# Designing a minibinder against an IF5A domain protein

This site poses a mixed chemical problem: a binder has to cover exposed aromatic and aliphatic side chains while accommodating the charged residues around them. The target is a translation elongation factor IF5A C-terminal domain-containing protein from Chlamydomonadales.

Target sequence: MEDRVQQFQIDAQRPRDPKTPKEIERLRKFLFKNQEYRFTEREQSHLFSAVQAHYAAHADLPDASAREPALELIEDALKMPFTVFTTSQKKTFLKWHAKLTGSEADHGKSPAAGAASSAERTEYQVIDATETMISCMTDDGDVVDLDVKASAQDLVAKLRAAFDDGKAVVASLDSGRQAILSFRVDGASD

Starting minibinder, 83 residues: NSKKNLSEKEFKRRAIQIMLLFFTHGIDASYEAAEAAVYELSDEEFEILENYDDEDASEEELEEYERVKDKIIDFVEKYKKEN

This is the structural model for those sequences.
């Protein structure tokens, strides 16, 4: 009985503590060290909750540099394979990313990606599909938002149907990253 | 200190579960501490951690879970002092 009371007090003291930069660094290192591990759905939920706690601790800070540790964690989480974070979890990370950068509206496209850096790949994983936008993620964790009007309507409809069905969708984009040229379903699709 | 013979895969699985406990409860401990803690738990104690469901736990199940969690916390604090 005494141990139970002591254990309750310990739990009550711990929930919702603000996350420190040291804890963020440990979580980032853990993700990269174990990115090839096949996490169960319950384990993925625990990892998501850990990232959420760091986001919550930083989201409302007024200074962009104060929010940066959580932003870096979110960007690393977006780089993880779907065996670490599900499609739904990555959709949430994208919303948090927008909040941490100080704008939920168009932060703008990656303005210099095609001009100043080598954007050699044309295939990207689809991470969100709405009625107006298809969002794709690069290997570096950057997000490319595509206006659906720039692509063939029947192609977009098929892509959205596959995405909403929970399938891993990989889109091929044009060189300007404005239009979807084709897509495939990754893995053991029919 | 346990001399349990775990496969490499099972050892890694248990270490990951303990790390998830650290992240979930804000326990300030390293991955190396989680690996060391694998040997401090019996198979039964590990099953208590793994099977615990806070939405469906009886009072007895909560008490067992909290005992195992507290055992890990105590070990980790000792590990930090020695390393």
């Amino acid at each position: 009985m005494e141990d139970r009371v002591q254990q309750f007090q310990i739990d009550a003291q711990r929930p919702r503590d603000p996350k420190t930069p040291k804890e963020i660094e440990r979580l980032r290192k853990f993700l990269f060290k174990n990115q090839e591990y096949r996490f169960t759905e319950r384990e993925q939920s625990h990892l998501f909750s850990a990232v959420q706690a760091h986001y919550a601790a930083h989201a409302d800070l007024p200074d962009a540099s104060a929010r940066e540790p959580a932003l870096e964690l979110i960007e690393d989480a977006l780089k993880m394979p779907f065996t670490v974070f599900t499609t739904s979890q990555k959709k949430t990370f994208l919303k948090w990313h927008a909040k941490l950068t100080g704008s939920e509206a168009d932060h703008g496209k990656s303005p210099a990606a095609g001009a100043a850096s080598s954007a050699e790949r044309t295939e990207y994983q689809v991470i969100d599909a709405t009625e107006t936008m298809i969002s794709c993620m690069t290997d570096d964790g950057d997000v490319v938002d595509l206006d659906v009007k720039a692509s063939a309507q029947d192609l977009v409809a098929k892509l959205r149907a596959a995405f909403d069905d929970g399938k891993a969708v990989v889109a091929s984009l044009d060189s300007g990253r404005q239009a979807i040229l084709s897509f495939r379903v990754d893995g053991a699709s029919d | 200190n346990s001399k349990k013979n775990l496969s490499e895969k099972e050892f890694k699985r248990r270490a990951i579960q303990i790390m998830l406990l650290f992240f979930t409860h804000g326990i300030d401990a390293s991955y190396e501490a989680a690996e060391a803690a694998v040997y401090e738990l019996s198979d039964e104690e590990f099953e208590i951690l793994e099977n615990y469901d806070d939405e469906d736990a009886s009072e007895e199940e909560l008490e067992e879970y909290e005992r195992v969690k507290d055992k890990i916390i105590d070990f980790v604090e000792k590990y930090k002092k020695e390393n």

Every structure and binding effect described here is a computational prediction, not a measurement.

On the target's mostly helical site, L27, F30, Y37, F39 and L47 offered nonpolar surface, while R26, K33, R42 and E43 carried charge. The starting design served as the first running best.

## 1. A29->M and Y31->I

With A29->M in a binder loop and Y31->I in helix 2, predicted affinity was far lower. Y31 had rested against target F30 and K33, while A29 only grazed target R26. The variant had no reliable pose and was dropped. Losing the aromatic ring may explain this, though the larger methionine could also have interfered.

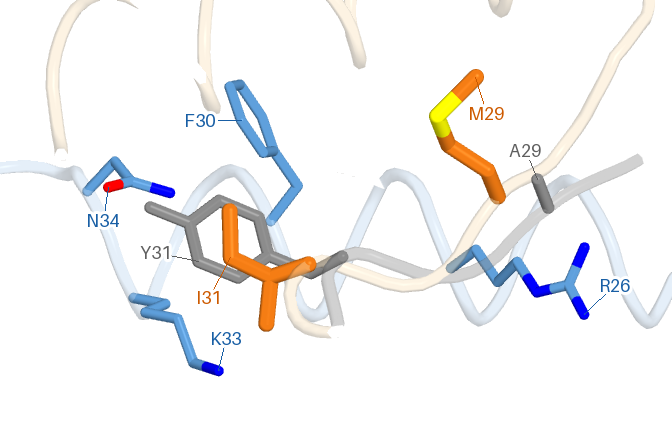
Y31->I and A29->M near target R26, F30 and K33, with old side chains gray, new ones orange and target residues blue. Here and below, any dashes link polar atoms that lie close in one sampled model; the text follows the consensus of the predictions, so the two can differ.

## 2. F23->Q and L62->V

The pair F23->Q in helix 1 and L62->V in helix 4 sent computed binding sharply down. F23 had covered target R26, L27 and F30, whereas L62 had no lasting contact. No convincing complex emerged, plausibly because a polar amide is a poor substitute for a ring on nonpolar surface.

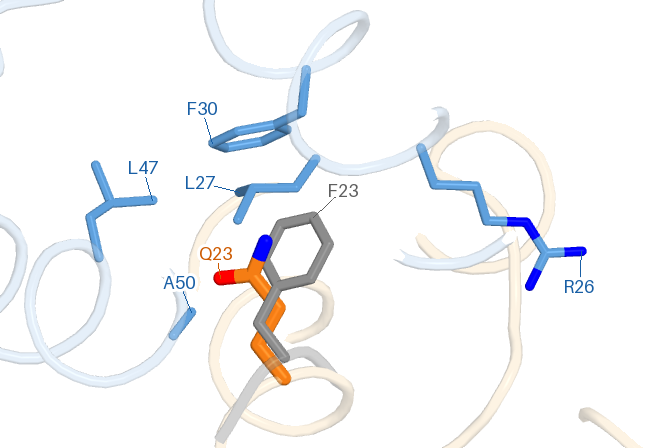
F23->Q overlaid on the earlier pose, with target R26, L27 and F30.

## 3. M19->W and F23->A

Together, M19->W and F23->A in helix 1 were expected to hurt greatly. Both original side chains had touched target F30, and the variant could not be placed with confidence. Added bulk at position 19 apparently did not replace the ring removed a helical turn away.

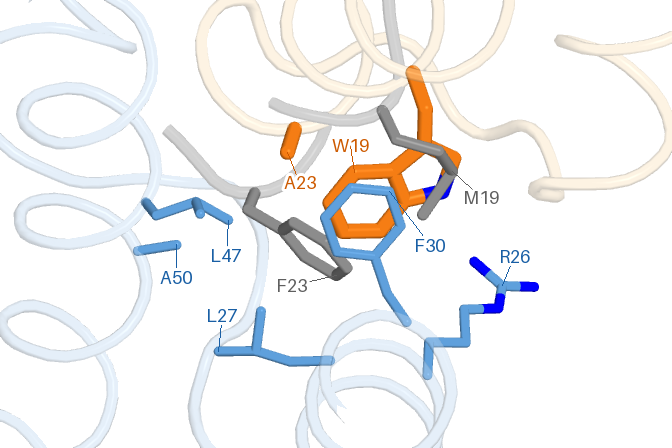
F23->A and M19->W beside target L27, F30 and L47.

## 4. F23->N and A29->V

The variant with F23->N in helix 1 and A29->V in the following loop was far inferior by the score. Its binding geometry was uncertain. Asparagine probably could not reproduce the ring's fit against target L27 and F30, although valine near target R26 may have contributed.

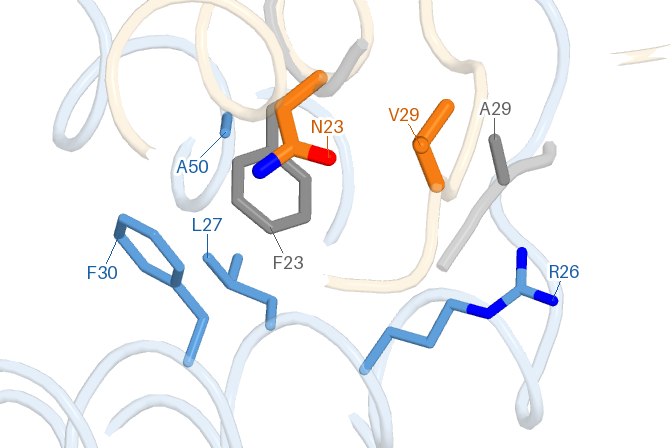
F23->N and A29->V on the earlier pose, with target R26, L27 and F30.

## 5. Y52->E and E66->T

Computed binding went far down with Y52->E in helix 3 and E66->T in helix 4. Y52 had hydrogen-bonded to target R42 through a backbone contact, and E66 had no steady partner. No dependable pose remained, a loss these contacts do not readily explain.

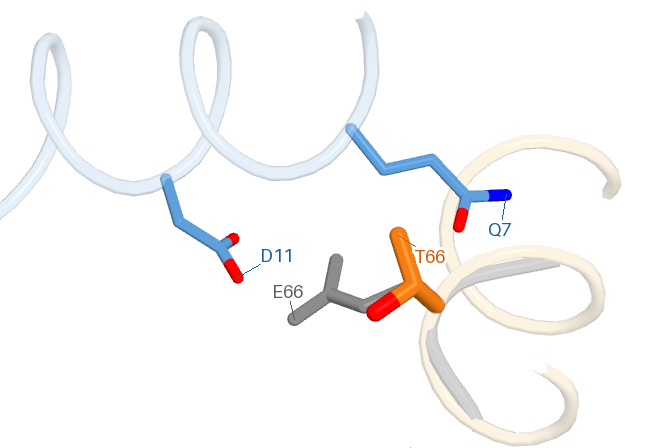
E66->T on the earlier pose, with target Q7 and D11.

## 6. F23->M and R67->S

Combining F23->M in helix 1 with R67->S in helix 4 gave much lower predicted affinity. R67 had made no stable target contact, and the variant lacked a trustworthy pose. Methionine is nonpolar, so the fit against target R26, L27 and F30 may depend on phenylalanine's shape as well as its hydrophobicity.

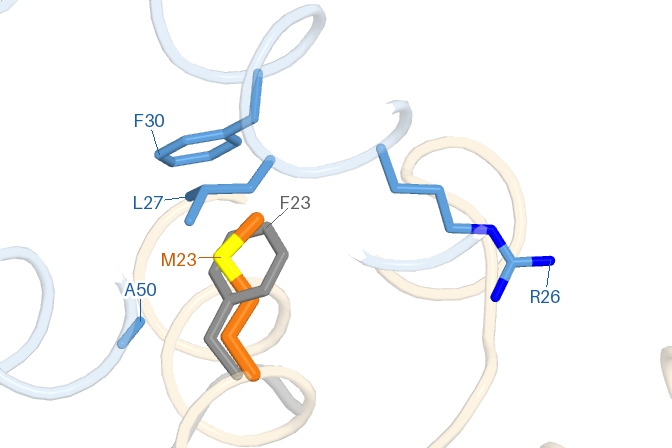
F23->M on the earlier pose, beside target R26, L27 and F30.

## 7. L20->K and E59->R

The mutations L20->K in helix 1 and E59->R in helix 4 were expected to hurt badly. L20 had lain against target E43 and L47, while E59 had no regular partner. Lysine might have paired with target E43, but no clear pose formed. Burying a charge beside target L47 was probably costly.

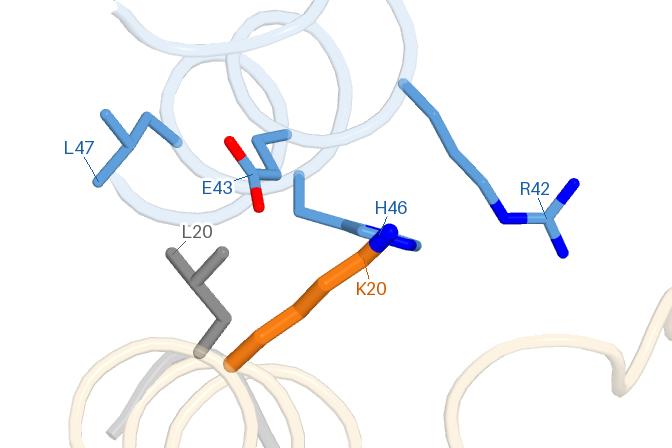
L20->K on the earlier pose, with target E43, H46 and L47.

## 8. F23->A and E66->H

With F23->A in helix 1 and E66->H in helix 4, the design was inferior by the score. The binder sat differently: A23 touched target F82, T87 and K90, with a backbone hydrogen bond to T87, instead of meeting target R26, L27 and F30. Position 66 still had no steady contact. The move suggests that F23 helped specify where the binder docked.

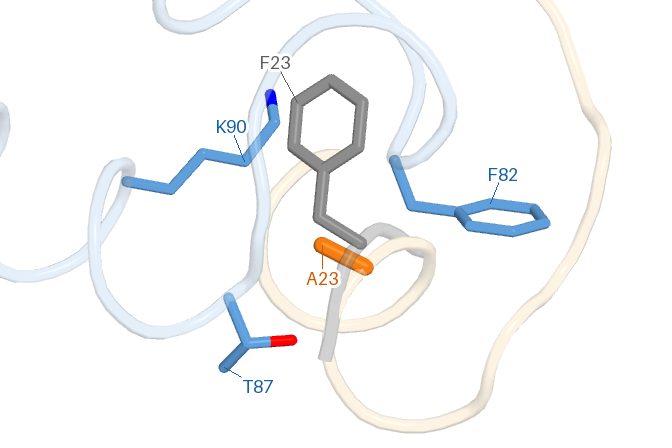
F23->A with the old binder laid onto the new pose, near target F82, T87 and K90.

## 9. I16->H and G26->R

After I16->H in helix 1 and G26->R in a loop, computed binding went steeply down. I16 had nestled among target F30, N34, Y37 and F39, and G26 had brushed target K19 and E23. The variant had no credible placement. Either a poorly fitting histidine or the loss of glycine's flexibility could be responsible.

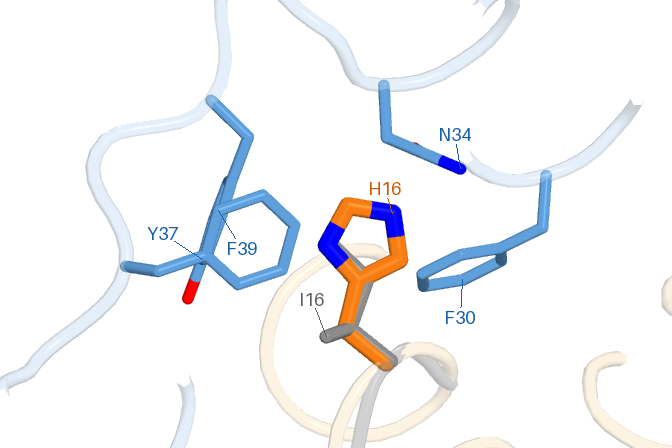
I16->H on the earlier pose, among target F30, N34, Y37 and F39.

## 10. I16->M and E63->D

Predicted affinity was much lower for I16->M in helix 1 with E63->D in helix 4. Both mutations were conservative, yet the pose became unreliable. The target's aromatic cluster may prefer isoleucine's compact, branched shape, but E63 had touched target R4, so shortening it could also have mattered.

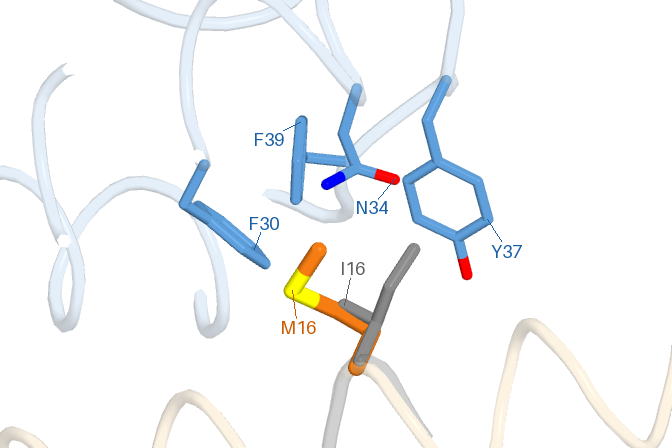
I16->M on the earlier pose, with target F30, Y37 and F39.

## 11. I16->F and S30->Y

Introducing I16->F in helix 1 and S30->Y in a loop made the design far inferior by the score. S30 had only skimmed target R26, and no well-defined complex was found. Phenylalanine may not fit where isoleucine met target F30, Y37 and F39, though the tyrosine added bulk too.

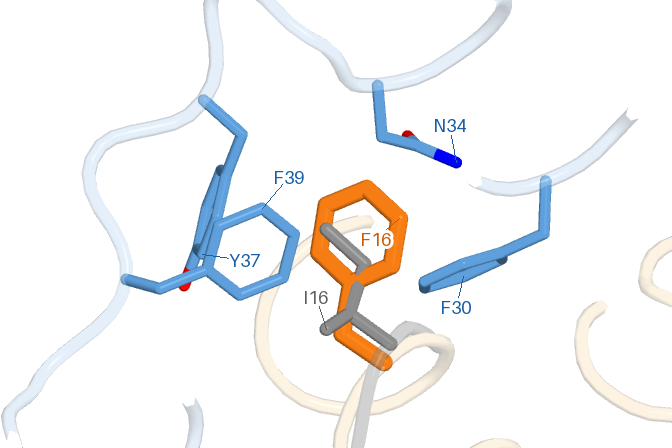
I16->F on the earlier pose, facing target F30, Y37 and F39.

## 12. F23->Y and Y31->H

The ring swaps F23->Y in helix 1 and Y31->H in helix 2 were expected to hurt severely. Both original residues had contacted target F30, and the variant's placement was unresolved. Each swap added polarity, suggesting that aromatic character alone was insufficient at one or both positions.

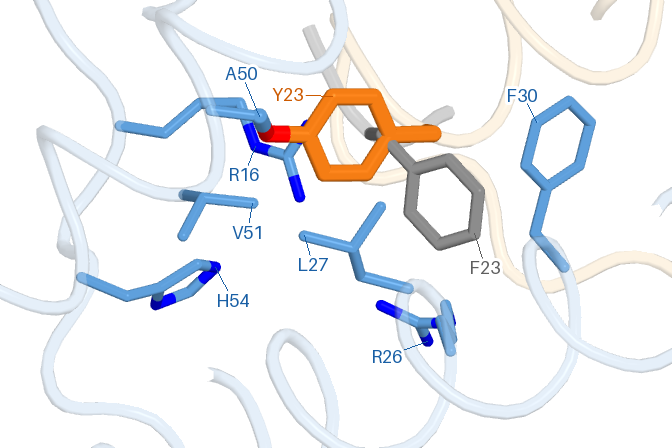
F23->Y with target R26, L27, F30 and A50.

## 13. L20->E and D28->L

For L20->E in helix 1 with D28->L in a loop, predicted affinity was far lower. No reliable pose remained. Leucine could not keep D28's salt bridge to target R26, and glutamate, like lysine earlier, put charge where L20 had met target E43 and L47. Either could explain the loss. The starting design remained the running best.

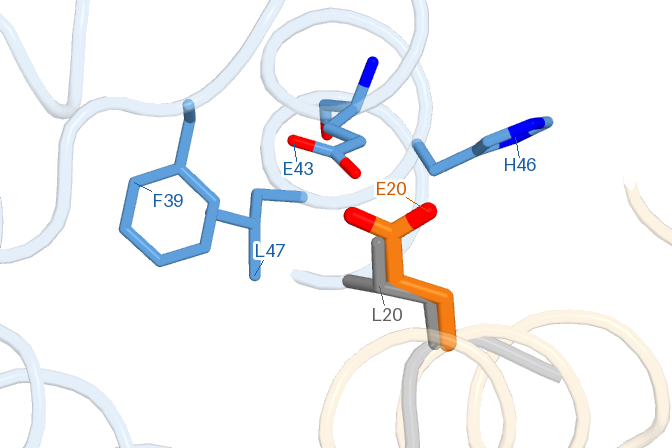
L20->E on the earlier pose, near target F39, E43 and L47.

## 14. D53->M and D54->H

With D53->M and D54->H in helix 3, computed binding went up. The pose shifted, with M53 grazing target R42 as D53 had, and position 54 gaining faint contact with target Q9 and A12. Binder D28 also came near the like charge of target E23. These contacts do not explain the gain, though removing two charges from an acidic stretch may have helped. This variant became the running best.

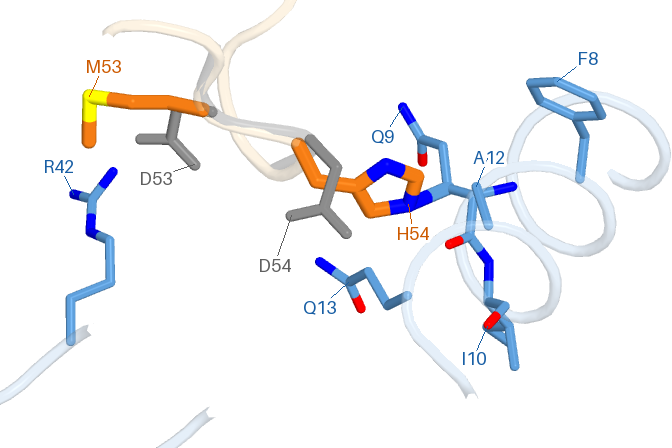
D53->M and D54->H with the old binder laid onto the new pose, near target Q9, A12 and R42.

## 15. E55->D and D70->Q

Adding E55->D in a loop and D70->Q in helix 4 gave far higher predicted affinity than the running best. E55 had lacked a steady partner, but D55 lay against target R42 and formed a salt bridge with it. The pose shifted again: M53 gained packing and a backbone hydrogen bond with target H46, and H54 hydrogen-bonded to target T40.

The shorter acid may have let this segment settle closer. Position 70 made no steady contact before or after, so D55 is the likelier cause, although it was not tested alone. Both mutations were carried forward.

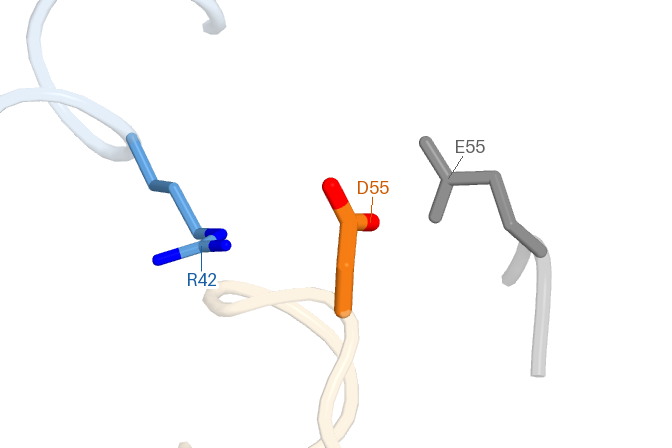
E55->D with the old binder laid onto the new pose, beside target R42.

## 16. T24->E and H25->N

The helix 1 mutations T24->E and H25->N took computed binding far down from the running best. T24 had lightly touched target H46, and H25 had no persistent contact. The variant gave no dependable pose and was dropped. A new charge beside binder F23 may have been disruptive, but the contacts leave the cause open.

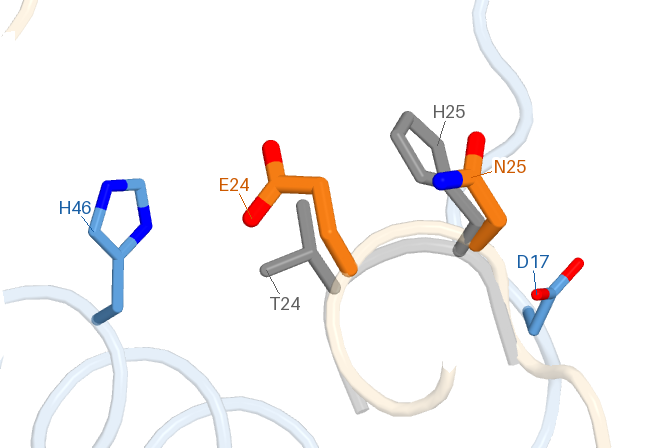
T24->E and H25->N on the earlier pose, with target D17 and H46.

## The design and what the target favors

The best design overall came from trial 15 and carried D53->M, D54->H, E55->D and D70->Q. Its interface was modelled with confidence, and its predicted affinity was far higher than the starting design's.

Final sequence: NSKKNLSEKEFKRRAIQIMLLFFTHGIDASYEAAEAAVYELSDEEFEILENYMHDDASEEELEEYERVKQKIIDFVEKYKKEN

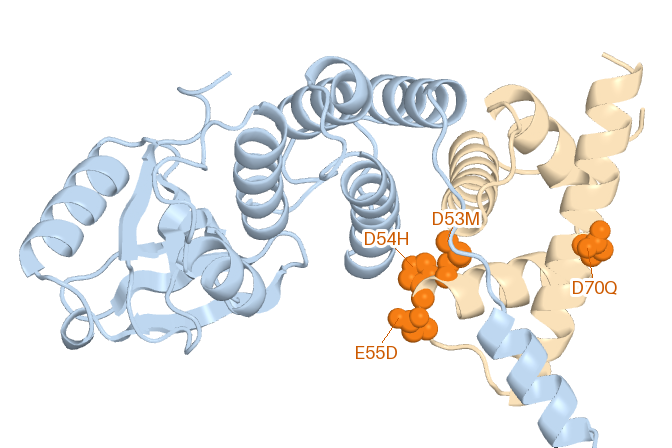
The final complex, with the target pale blue, the binder pale orange and side chains that differ from the start as orange spheres.

The predictions favor a closely fitted nonpolar core around target F30. On the binder, that means branched I16 against the aromatic cluster, uncharged L20 against target L47, and a phenyl ring at position 23, supported by M19 and Y31.

Around that core, they favor matched polar partners. Binder D28 and D55 form salt bridges with target R26 and R42, respectively. Binder Q17 and H54 hydrogen-bond to target E43 and T40, and binder M53 sits against target H46.

The predictions argue against charge at binder position 20 and against reshaping positions 16, 23 or 31, even conservatively. Mutations always came in pairs, so these single-position preferences remain inferences. The computed gains came from keeping the core intact while binder positions 53 to 55 came to engage target T40, R42 and H46.